# A nanobody against a DUF1413 domain, mutation by mutation

The starting design was a 122-residue nanobody, modelled with all three CDRs against a DUF1413 domain-containing protein from a Hyphomicrobiales bacterium. The structures and binding effects described here may be plausible, but they were computed and never measured.

Target sequence: MDQNETEKLRKAIAQRPEGQFHLSDLYGEEWDQICIGDKVKLGNAFQKAVASNEFENVEDTGEKHDGGRVYVKGGQD

Starting nanobody: QVQLVESGGGSVQAGGSLRLSCAASGSNIRILSAGWYRQAPGKQRELVAAINSGGVAKYADFVKGRFTISRDNAKNTVYLQMNSLKPEDTAVYYCKARILRRGPYLSTRTYWGQGTQVTVSS

Backbone model:
Amino acid sequence: MDQNETEKLRKAIAQRPEGQFHLSDLYGEEWDQICIGDKVKLGNAFQKAVASNEFENVEDTGEKHDGGRVYVKGGQD
Amino acid sequence: QVQLVESGGGSVQAGGSLRLSCAASGSNIRILSAGWYRQAPGKQRELVAAINSGGVAKYADFVKGRFTISRDNAKNTVYLQMNSLKPEDTAVYYCKARILRRGPYLSTRTYWGQGTQVTVSS
Repeated sequence: MDQNETEKLRKAIAQRPEGQFHLSDLYGEEWDQICIGDKVKLGNAFQKAVASNEFENVEDTGEKHDGGRVYVKGGQD
Repeated sequence: QVQLVESGGGSVQAGGSLRLSCAASGSNIRILSAGWYRQAPGKQRELVAAINSGGVAKYADFVKGRFTISRDNAKNTVYLQMNSLKPEDTAVYYCKARILRRGPYLSTRTYWGQGTQVTVSS
């Protein structure tokens, strides 16, 4: 995932409330214009980037629910 | 119910080593991220090391090179290997973890351990 796209996603994450989200939430309505194959590539790239700590306060739950893999934007309980 | 159980603290001579363990217990749980904090008498609690879900670690400036944080996902356990210990490392060490709990809904919550004493004698 290139640096320009990473920075776009960081901005989208910063605007979200704490809690669970899917990658599709970061793209909004643009997600519906992305073909299935590219959605899979984006999902894999995002998962690797999260594991590499490229996104502050984002954690991979490892769970899949409606709409794909579930991530958490962190905060204090 | 979820608990973090710390072990491995104790007394050692300067230059010695200790390995702290922090095991998460409970049904249908997984550690997402974790960290070790310490608090010496009269001081504020401070971050020592943290590790994310992918195994990437970060360390406070004062501990780089001497301590290593690691995790064993199969055992829901986080470790702090402490080498070249100095008297100024004397403190209560706390495990903090964000834990995913499976059920009708996914939930996450942060837990703290009770703390374990580390004492380093000159």

Numbering is sequential along each chain, not an antibody scheme. In CDR1, the binder's Arg30 hydrogen-bonded to the backbone of target Thr61, and Ser33 to target Glu59. In CDR2, Val56 rested on the target's helical Ser52. From CDR3, Arg98 formed a salt bridge with target Glu59 and lay against Gly74, Leu100 covered Thr61 and Glu63, and Arg102 paired with Glu63. Leu106 sat on the target's strand residues Glu63, His65 and Val70, with its backbone hydrogen-bonded to Gln20.

Each variant was made from the best design so far, the template, and compared with it.

## CDR3 and CDR1 along the target's strands

According to the structural model, arginine in place of Leu106 greatly decreased binding. The leucine had lain across target Glu63, His65 and Val70, and the variant could not be docked reliably. A nearby glutamate might seem to invite arginine, but this spot probably needed compact, nonpolar packing more than a charge.

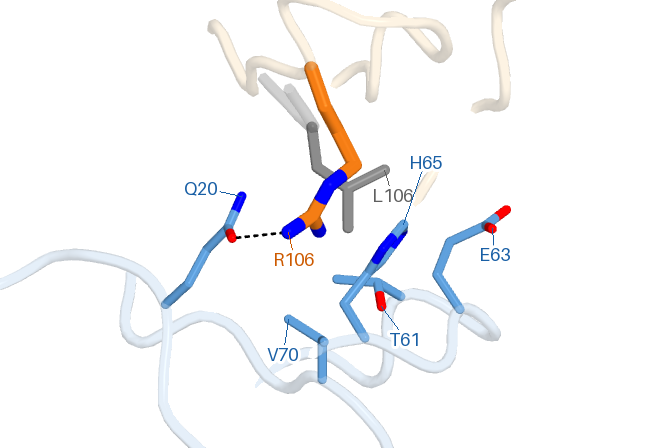
Arginine in place of Leu106 near target Gln20, Glu63, His65 and Val70, with the old side chain gray, the new one orange and target residues blue. Each close-up shows one of several predicted models, with close polar atoms joined by dashes; only those that persist from model to model count as bonds in the text.

A variant with phenylalanine in place of both Leu32 and Leu106, plus alanine in place of Thr108, was predicted to bind far less tightly than the template. Leu32 had only grazed target Glu59, Asp60 and Thr61, and Thr108 had brushed Val72. No dependable complex emerged. The rings may have been too bulky, though the three effects could not be separated.

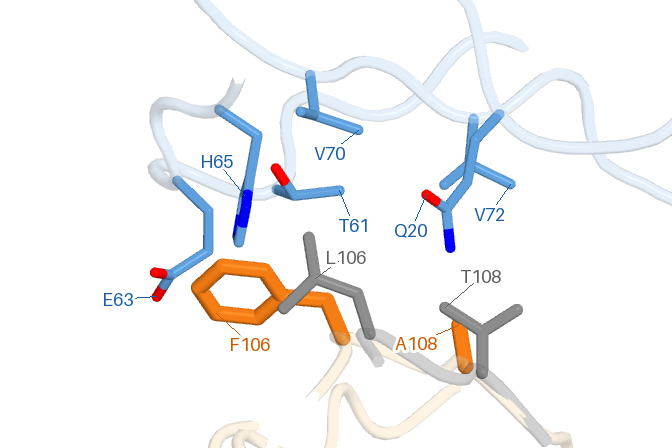
Phenylalanine in place of Leu106 and alanine in place of Thr108, laid onto the earlier pose, near target His65, Val70 and Val72.

Valine in place of both Leu32 and Arg102 was strongly detrimental to predicted binding, and the model found no convincing placement. Valine shortened the reach of position 32 and could not reproduce Arg102's salt bridge with target Glu63. Either change, or both, could have been responsible.

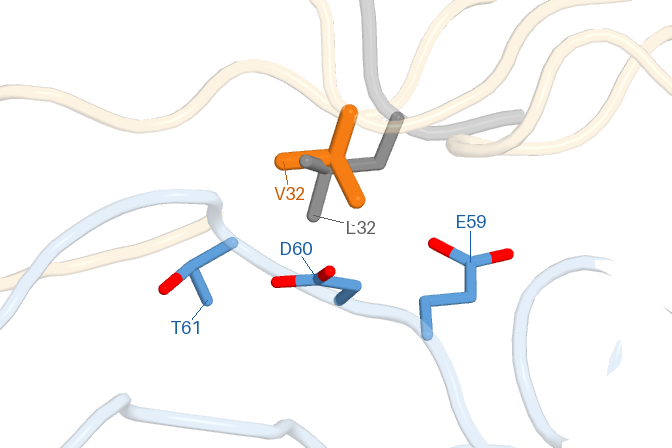
Valine in place of Leu32, beside target Glu59, Asp60 and Thr61.

With isoleucine in place of Arg30 and phenylalanine in place of Leu106, the nanobody was expected to associate much less readily. Its position on the target became uncertain. Isoleucine has no side-chain donor to offer the backbone of target Thr61, and the ring again replaced a well-packed leucine, so both mutations were suspects.

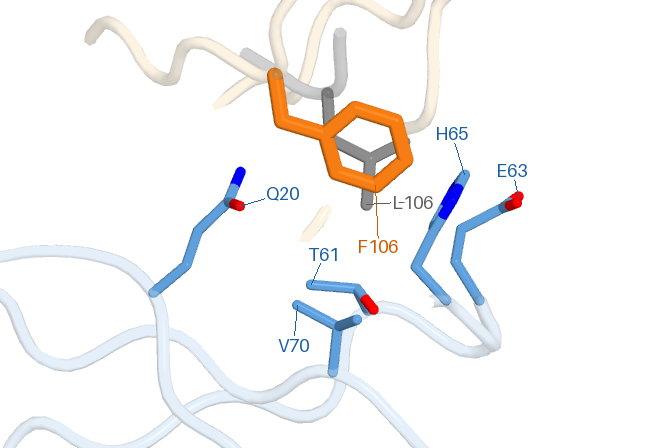
Phenylalanine in place of Leu106, with target Gln20, Glu63, His65 and Val70.

For lysine in place of both Arg30 and Ser33, with aspartate in place of Tyr105, the computed change in binding was a large increase. Lys30 kept the hydrogen bond to the backbone of target Thr61 and added a salt bridge to Glu63. Lys33 traded serine's hydrogen bond to target Glu59 for a backbone one and packed against that glutamate. Position 105 had no lasting contact before or after. Extra positive charge plausibly suited this acidic surface, although no mutation was tested alone. This variant became the template.

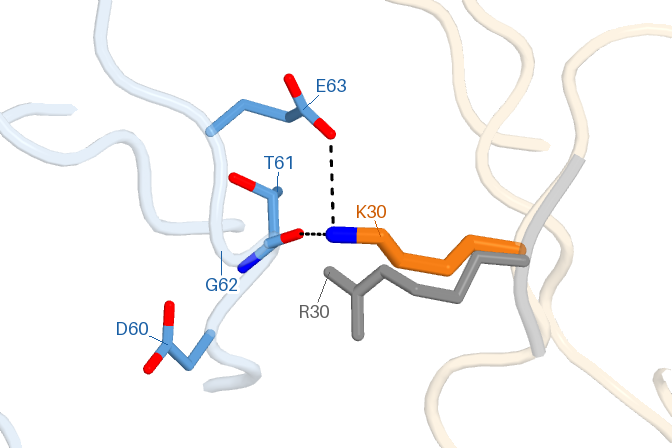
Lysine in place of Arg30, near target Asp60, Thr61, Gly62 and Glu63.

## The surface around target Glu59, Thr61 and Glu63

The model indicated that histidine in place of Leu32 sharply reduced binding. In the new template, Leu32 nestled against target Glu59 and Thr61, whereas the histidine variant had no reliable binding mode. This single mutation showed that the position mattered. A flat, polar ring presumably fitted the carbon-rich parts of those side chains less well.

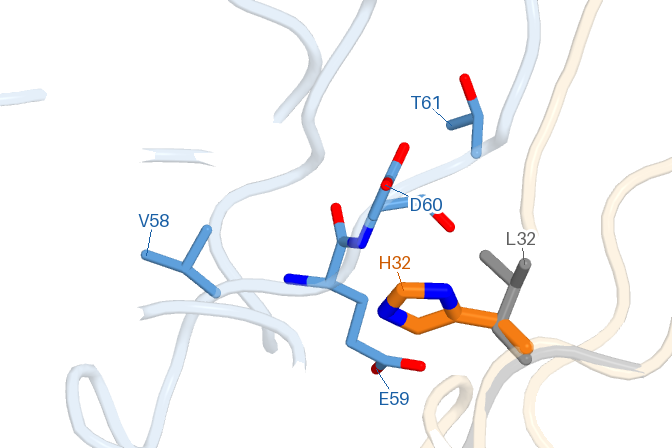
Histidine in place of Leu32, laid onto the earlier pose, with target Val58, Glu59, Asp60 and Thr61.

The variant carrying tyrosine in place of Arg102 and leucine in place of Ser107 was predicted to bind much more weakly. Tyr102 still packed on target Glu63, with a hydrogen bond replacing the salt bridge, while Leu107 lost serine's faint contact with Gln20. The nanobody also shifted. Its Arg98 reached target Asp77, Leu106 reached Thr61 and Thr108 reached Val72. Meanwhile Lys33 lost its backbone bond to target Glu59, Val56 left Ser52, and Leu106 left Glu63. The new contacts apparently did not make up for the old ones.

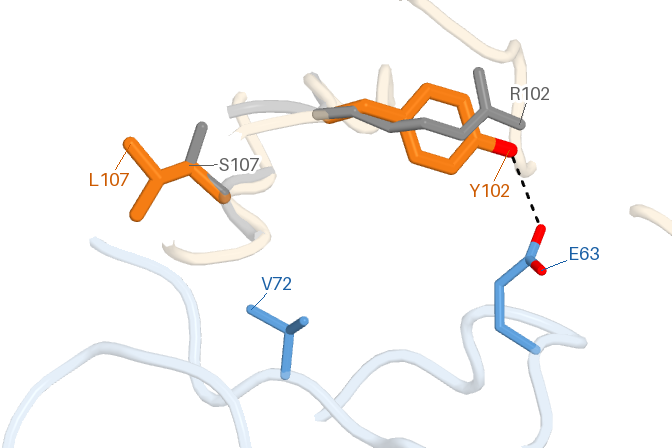
Tyrosine in place of Arg102 and leucine in place of Ser107, with the old binder laid onto the new pose, near target Glu63 and Val72.

As far as modelled binding went, arginine in place of Leu32 with tyrosine in place of both Arg102 and Arg109 was highly detrimental. No trustworthy complex remained. Arg109 had made no steady contact, so the likelier causes were the loss of Leu32's fit on target Glu59 and Thr61 or the change beside Glu63.

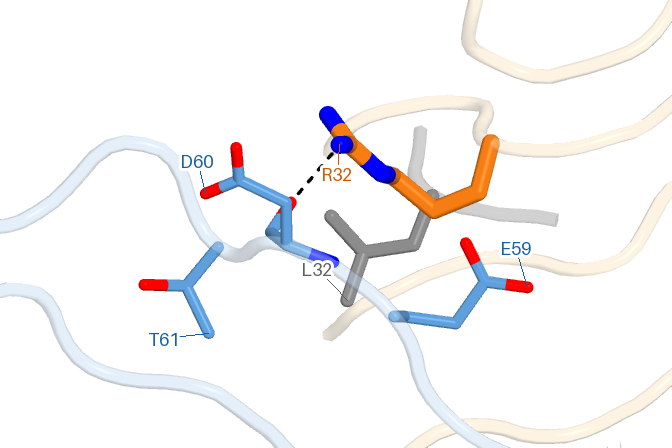
Arginine in place of Leu32, next to target Glu59, Asp60 and Thr61.

Leucine in place of Val56, asparagine in place of Leu100 and phenylalanine in place of Leu106 gave a variant expected to associate far less readily. The original residues had covered target Ser52 and Asn53, Thr61, and Glu63 and Val70, respectively. With all three hydrophobic contacts altered, the model could not settle on a pose, and no single cause could be assigned.

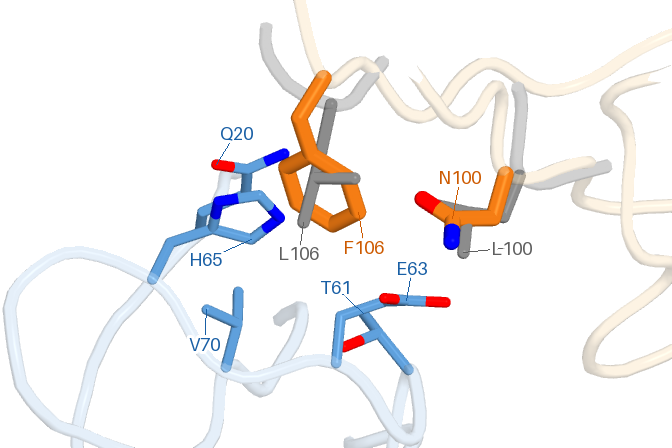
Phenylalanine in place of Leu106 and asparagine in place of Leu100, near target Thr61, Glu63, His65 and Val70.

For arginine in place of Lys30, lysine in place of Arg98 and asparagine in place of Arg109, the predicted change in binding was essentially none. Arg30 made the same bonds to target Thr61 and Glu63 as lysine had, suggesting that either basic residue served. Arg98 had only skimmed target Gly74 and Gly75 in this template, and Lys98 did likewise while also brushing Asp77. Position 109 stayed out of steady contact. Elsewhere, Thr108 gained packing on target Val72 and Lys33 lost its backbone bond to Glu59. The template was kept.

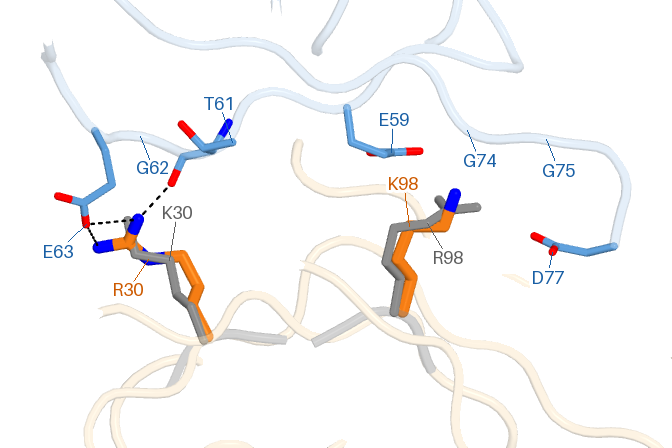
Arginine in place of Lys30 and lysine in place of Arg98, with target Thr61, Glu63, Gly74, Gly75 and Asp77.

## CDR2 by the helix, and the side chains on target Thr61

According to the model, aspartate in place of Gly54 decreased binding. This CDR2 glycine had lightly touched target Ala51, but the aspartate found no steady partner and the nanobody moved. Its Thr108 gained a hydrogen bond to target Glu59, while Lys33 lost its hold on that residue and Asn52 lost its bond to the Ala51 backbone. The loop may have depended on glycine's small size or backbone freedom.

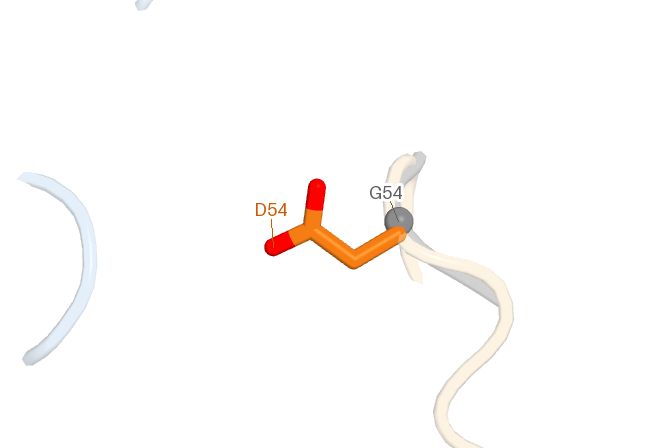
Aspartate in place of Gly54, with the old binder laid onto the new pose and no target residue close enough to draw.

The variant with isoleucine in place of Leu100 was predicted to bind less tightly than the template. Both side chains packed on target Thr61, so the contacts did not explain the drop. Isoleucine's branching next to the backbone may have suited CDR3 less well.

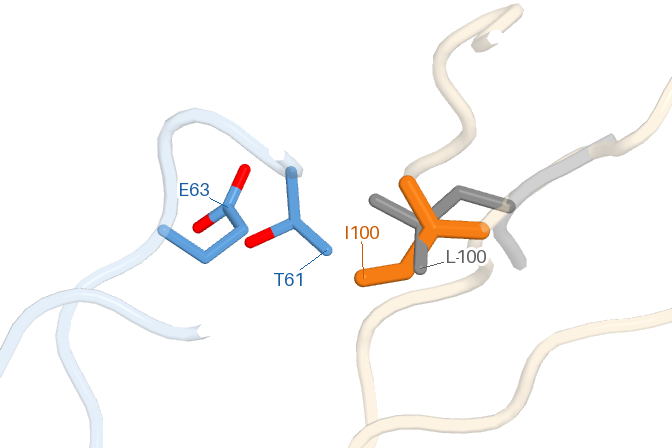
Isoleucine in place of Leu100, beside target Thr61 and Glu63.

Tyrosine in place of Leu32 was severely detrimental to computed binding. Leucine's packing on target Glu59 and Thr61 gave way to an unresolved complex. Together with the other mutations here, this suggested a site particular about size and shape.

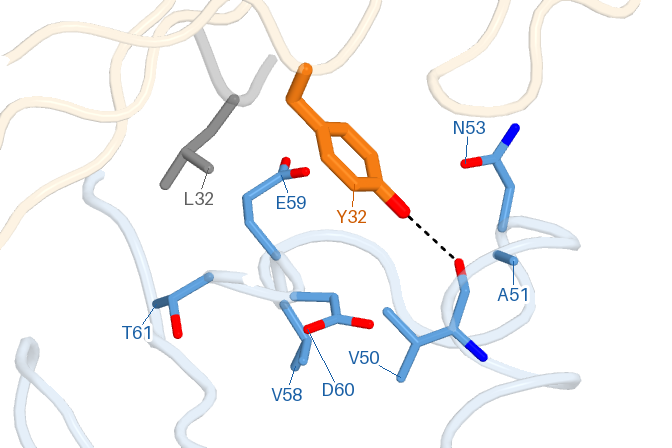
Tyrosine in place of Leu32, with target Val50, Ala51, Asn53, Glu59 and Thr61.

With isoleucine in place of Gly54, the nanobody was expected to associate less readily. The light touch on target Ala51 vanished and the pose shifted. Binder Lys33 gained a salt bridge to target Glu59, and Arg98 bonded to the backbones of Gly74 and Gln76. However, Leu32 and Lys33 both stopped packing on Glu59, and Lys33 lost its backbone bond there. Since an acidic and a hydrophobic residue had similar effects, losing glycine itself was probably the problem.

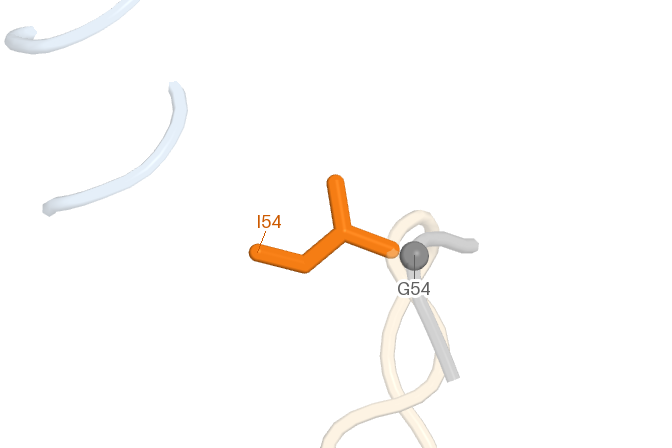
Isoleucine in place of Gly54, with the old binder laid onto the new pose and no target residue within drawing range.

## From target Glu59 to the C-terminal loop

For tryptophan in place of Leu32, arginine in place of Lys33 and lysine in place of Arg98, the predicted change was a large decrease in binding. No credible pose survived the changes to two residues resting on target Glu59. Lys98 had been tolerated in another combination, so the bulky tryptophan was the likeliest cause, though Arg33 could have contributed.

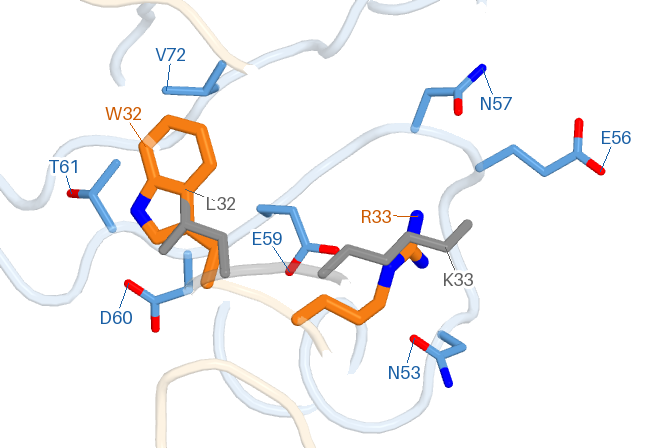
Tryptophan in place of Leu32 and arginine in place of Lys33, near target Asn57, Glu59, Asp60 and Thr61.

In the structural model, glutamine in place of Arg98 increased binding. Where arginine had merely skimmed target Gly74 and Gly75, the shorter, neutral amide hydrogen-bonded to the Gly74 backbone. Glycines leave their backbone accessible, which probably suited it. CDR2 also gained packing, with binder Asn52 on target Asn53 and binder Ser53 on target Glu59, although Lys33 lost its backbone bond to Glu59. This variant became the template.

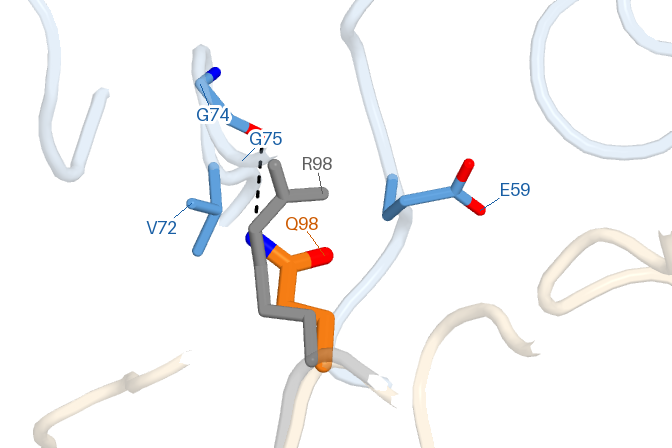
Glutamine in place of Arg98, with target Glu59, Val72, Gly74 and Gly75.

The variant with phenylalanine in place of Gln98 and leucine in place of Arg102 was predicted to bind more tightly than that template. Phe98 gave up the hydrogen bond and spread over target Val72, Gly74 and Gly75, a surface plausibly suited to a flat ring. Leu102 kept packing on target Glu63 without the salt bridge, which was therefore dispensable in this setting. Binder Lys58 also gained a salt bridge to target Asp77, and Lys96 a hydrogen bond to the Gln76 backbone. The two mutations could not be credited separately, and both were kept.

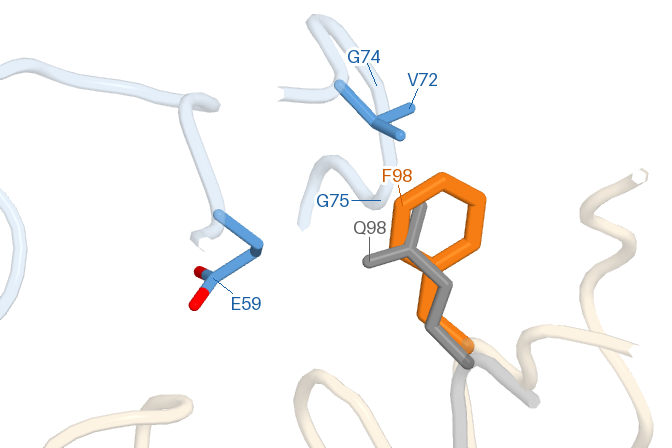
Phenylalanine in place of Gln98, with target Glu59, Val72, Gly74 and Gly75.

## What the predictions favored on this target

That last variant was the best overall, with a confidently modelled interface and far stronger predicted binding than the start. It carried Lys30, Lys33, Phe98, Leu102 and Asp105.

Final nanobody: QVQLVESGGGSVQAGGSLRLSCAASGSNIKILKAGWYRQAPGKQRELVAAINSGGVAKYADFVKGRFTISRDNAKNTVYLQMNSLKPEDTAVYYCKAFILRLGPDLSTRTYWGQGTQVTVSS

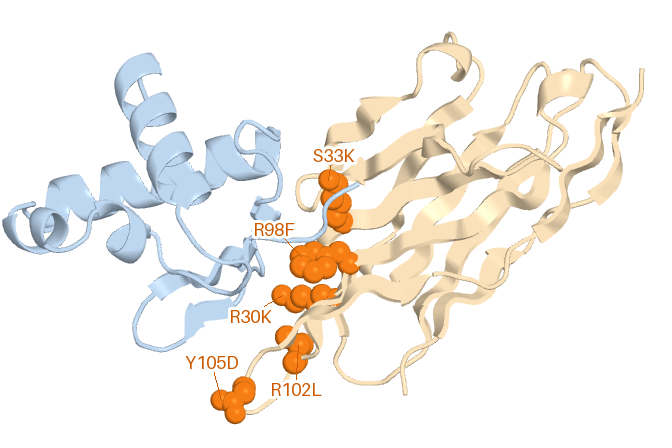
The final complex, with the target pale blue, the binder pale orange and side chains that differ from the start as orange spheres.

The predictions favored basic side chains facing the target's acidic residues, with lysine or arginine at binder position 30 for Glu63, and Lys33 and Lys58 reaching Asp77 in the final model. They favored leucine at positions 32, 100 and 106, packed along target Glu59, Thr61, Glu63, His65 and Val70. Position 98 did better uncharged, best as phenylalanine over target Val72 and the glycines, in combination with Leu102. In CDR2, the preferred arrangement kept Gly54, with Asn52 bonded to the backbone of target Val50 and Ala51, Ser53 bonded to Glu59 and Asp60, and Val56 on Ser52 and Asn53.

The predictions argued against replacing Leu32, especially with a ring, and against a side chain at position 54, isoleucine at 100 or arginine at 106. Phenylalanine at 106 and tyrosine or valine at 102 also fared badly, though they were only tested alongside other mutations.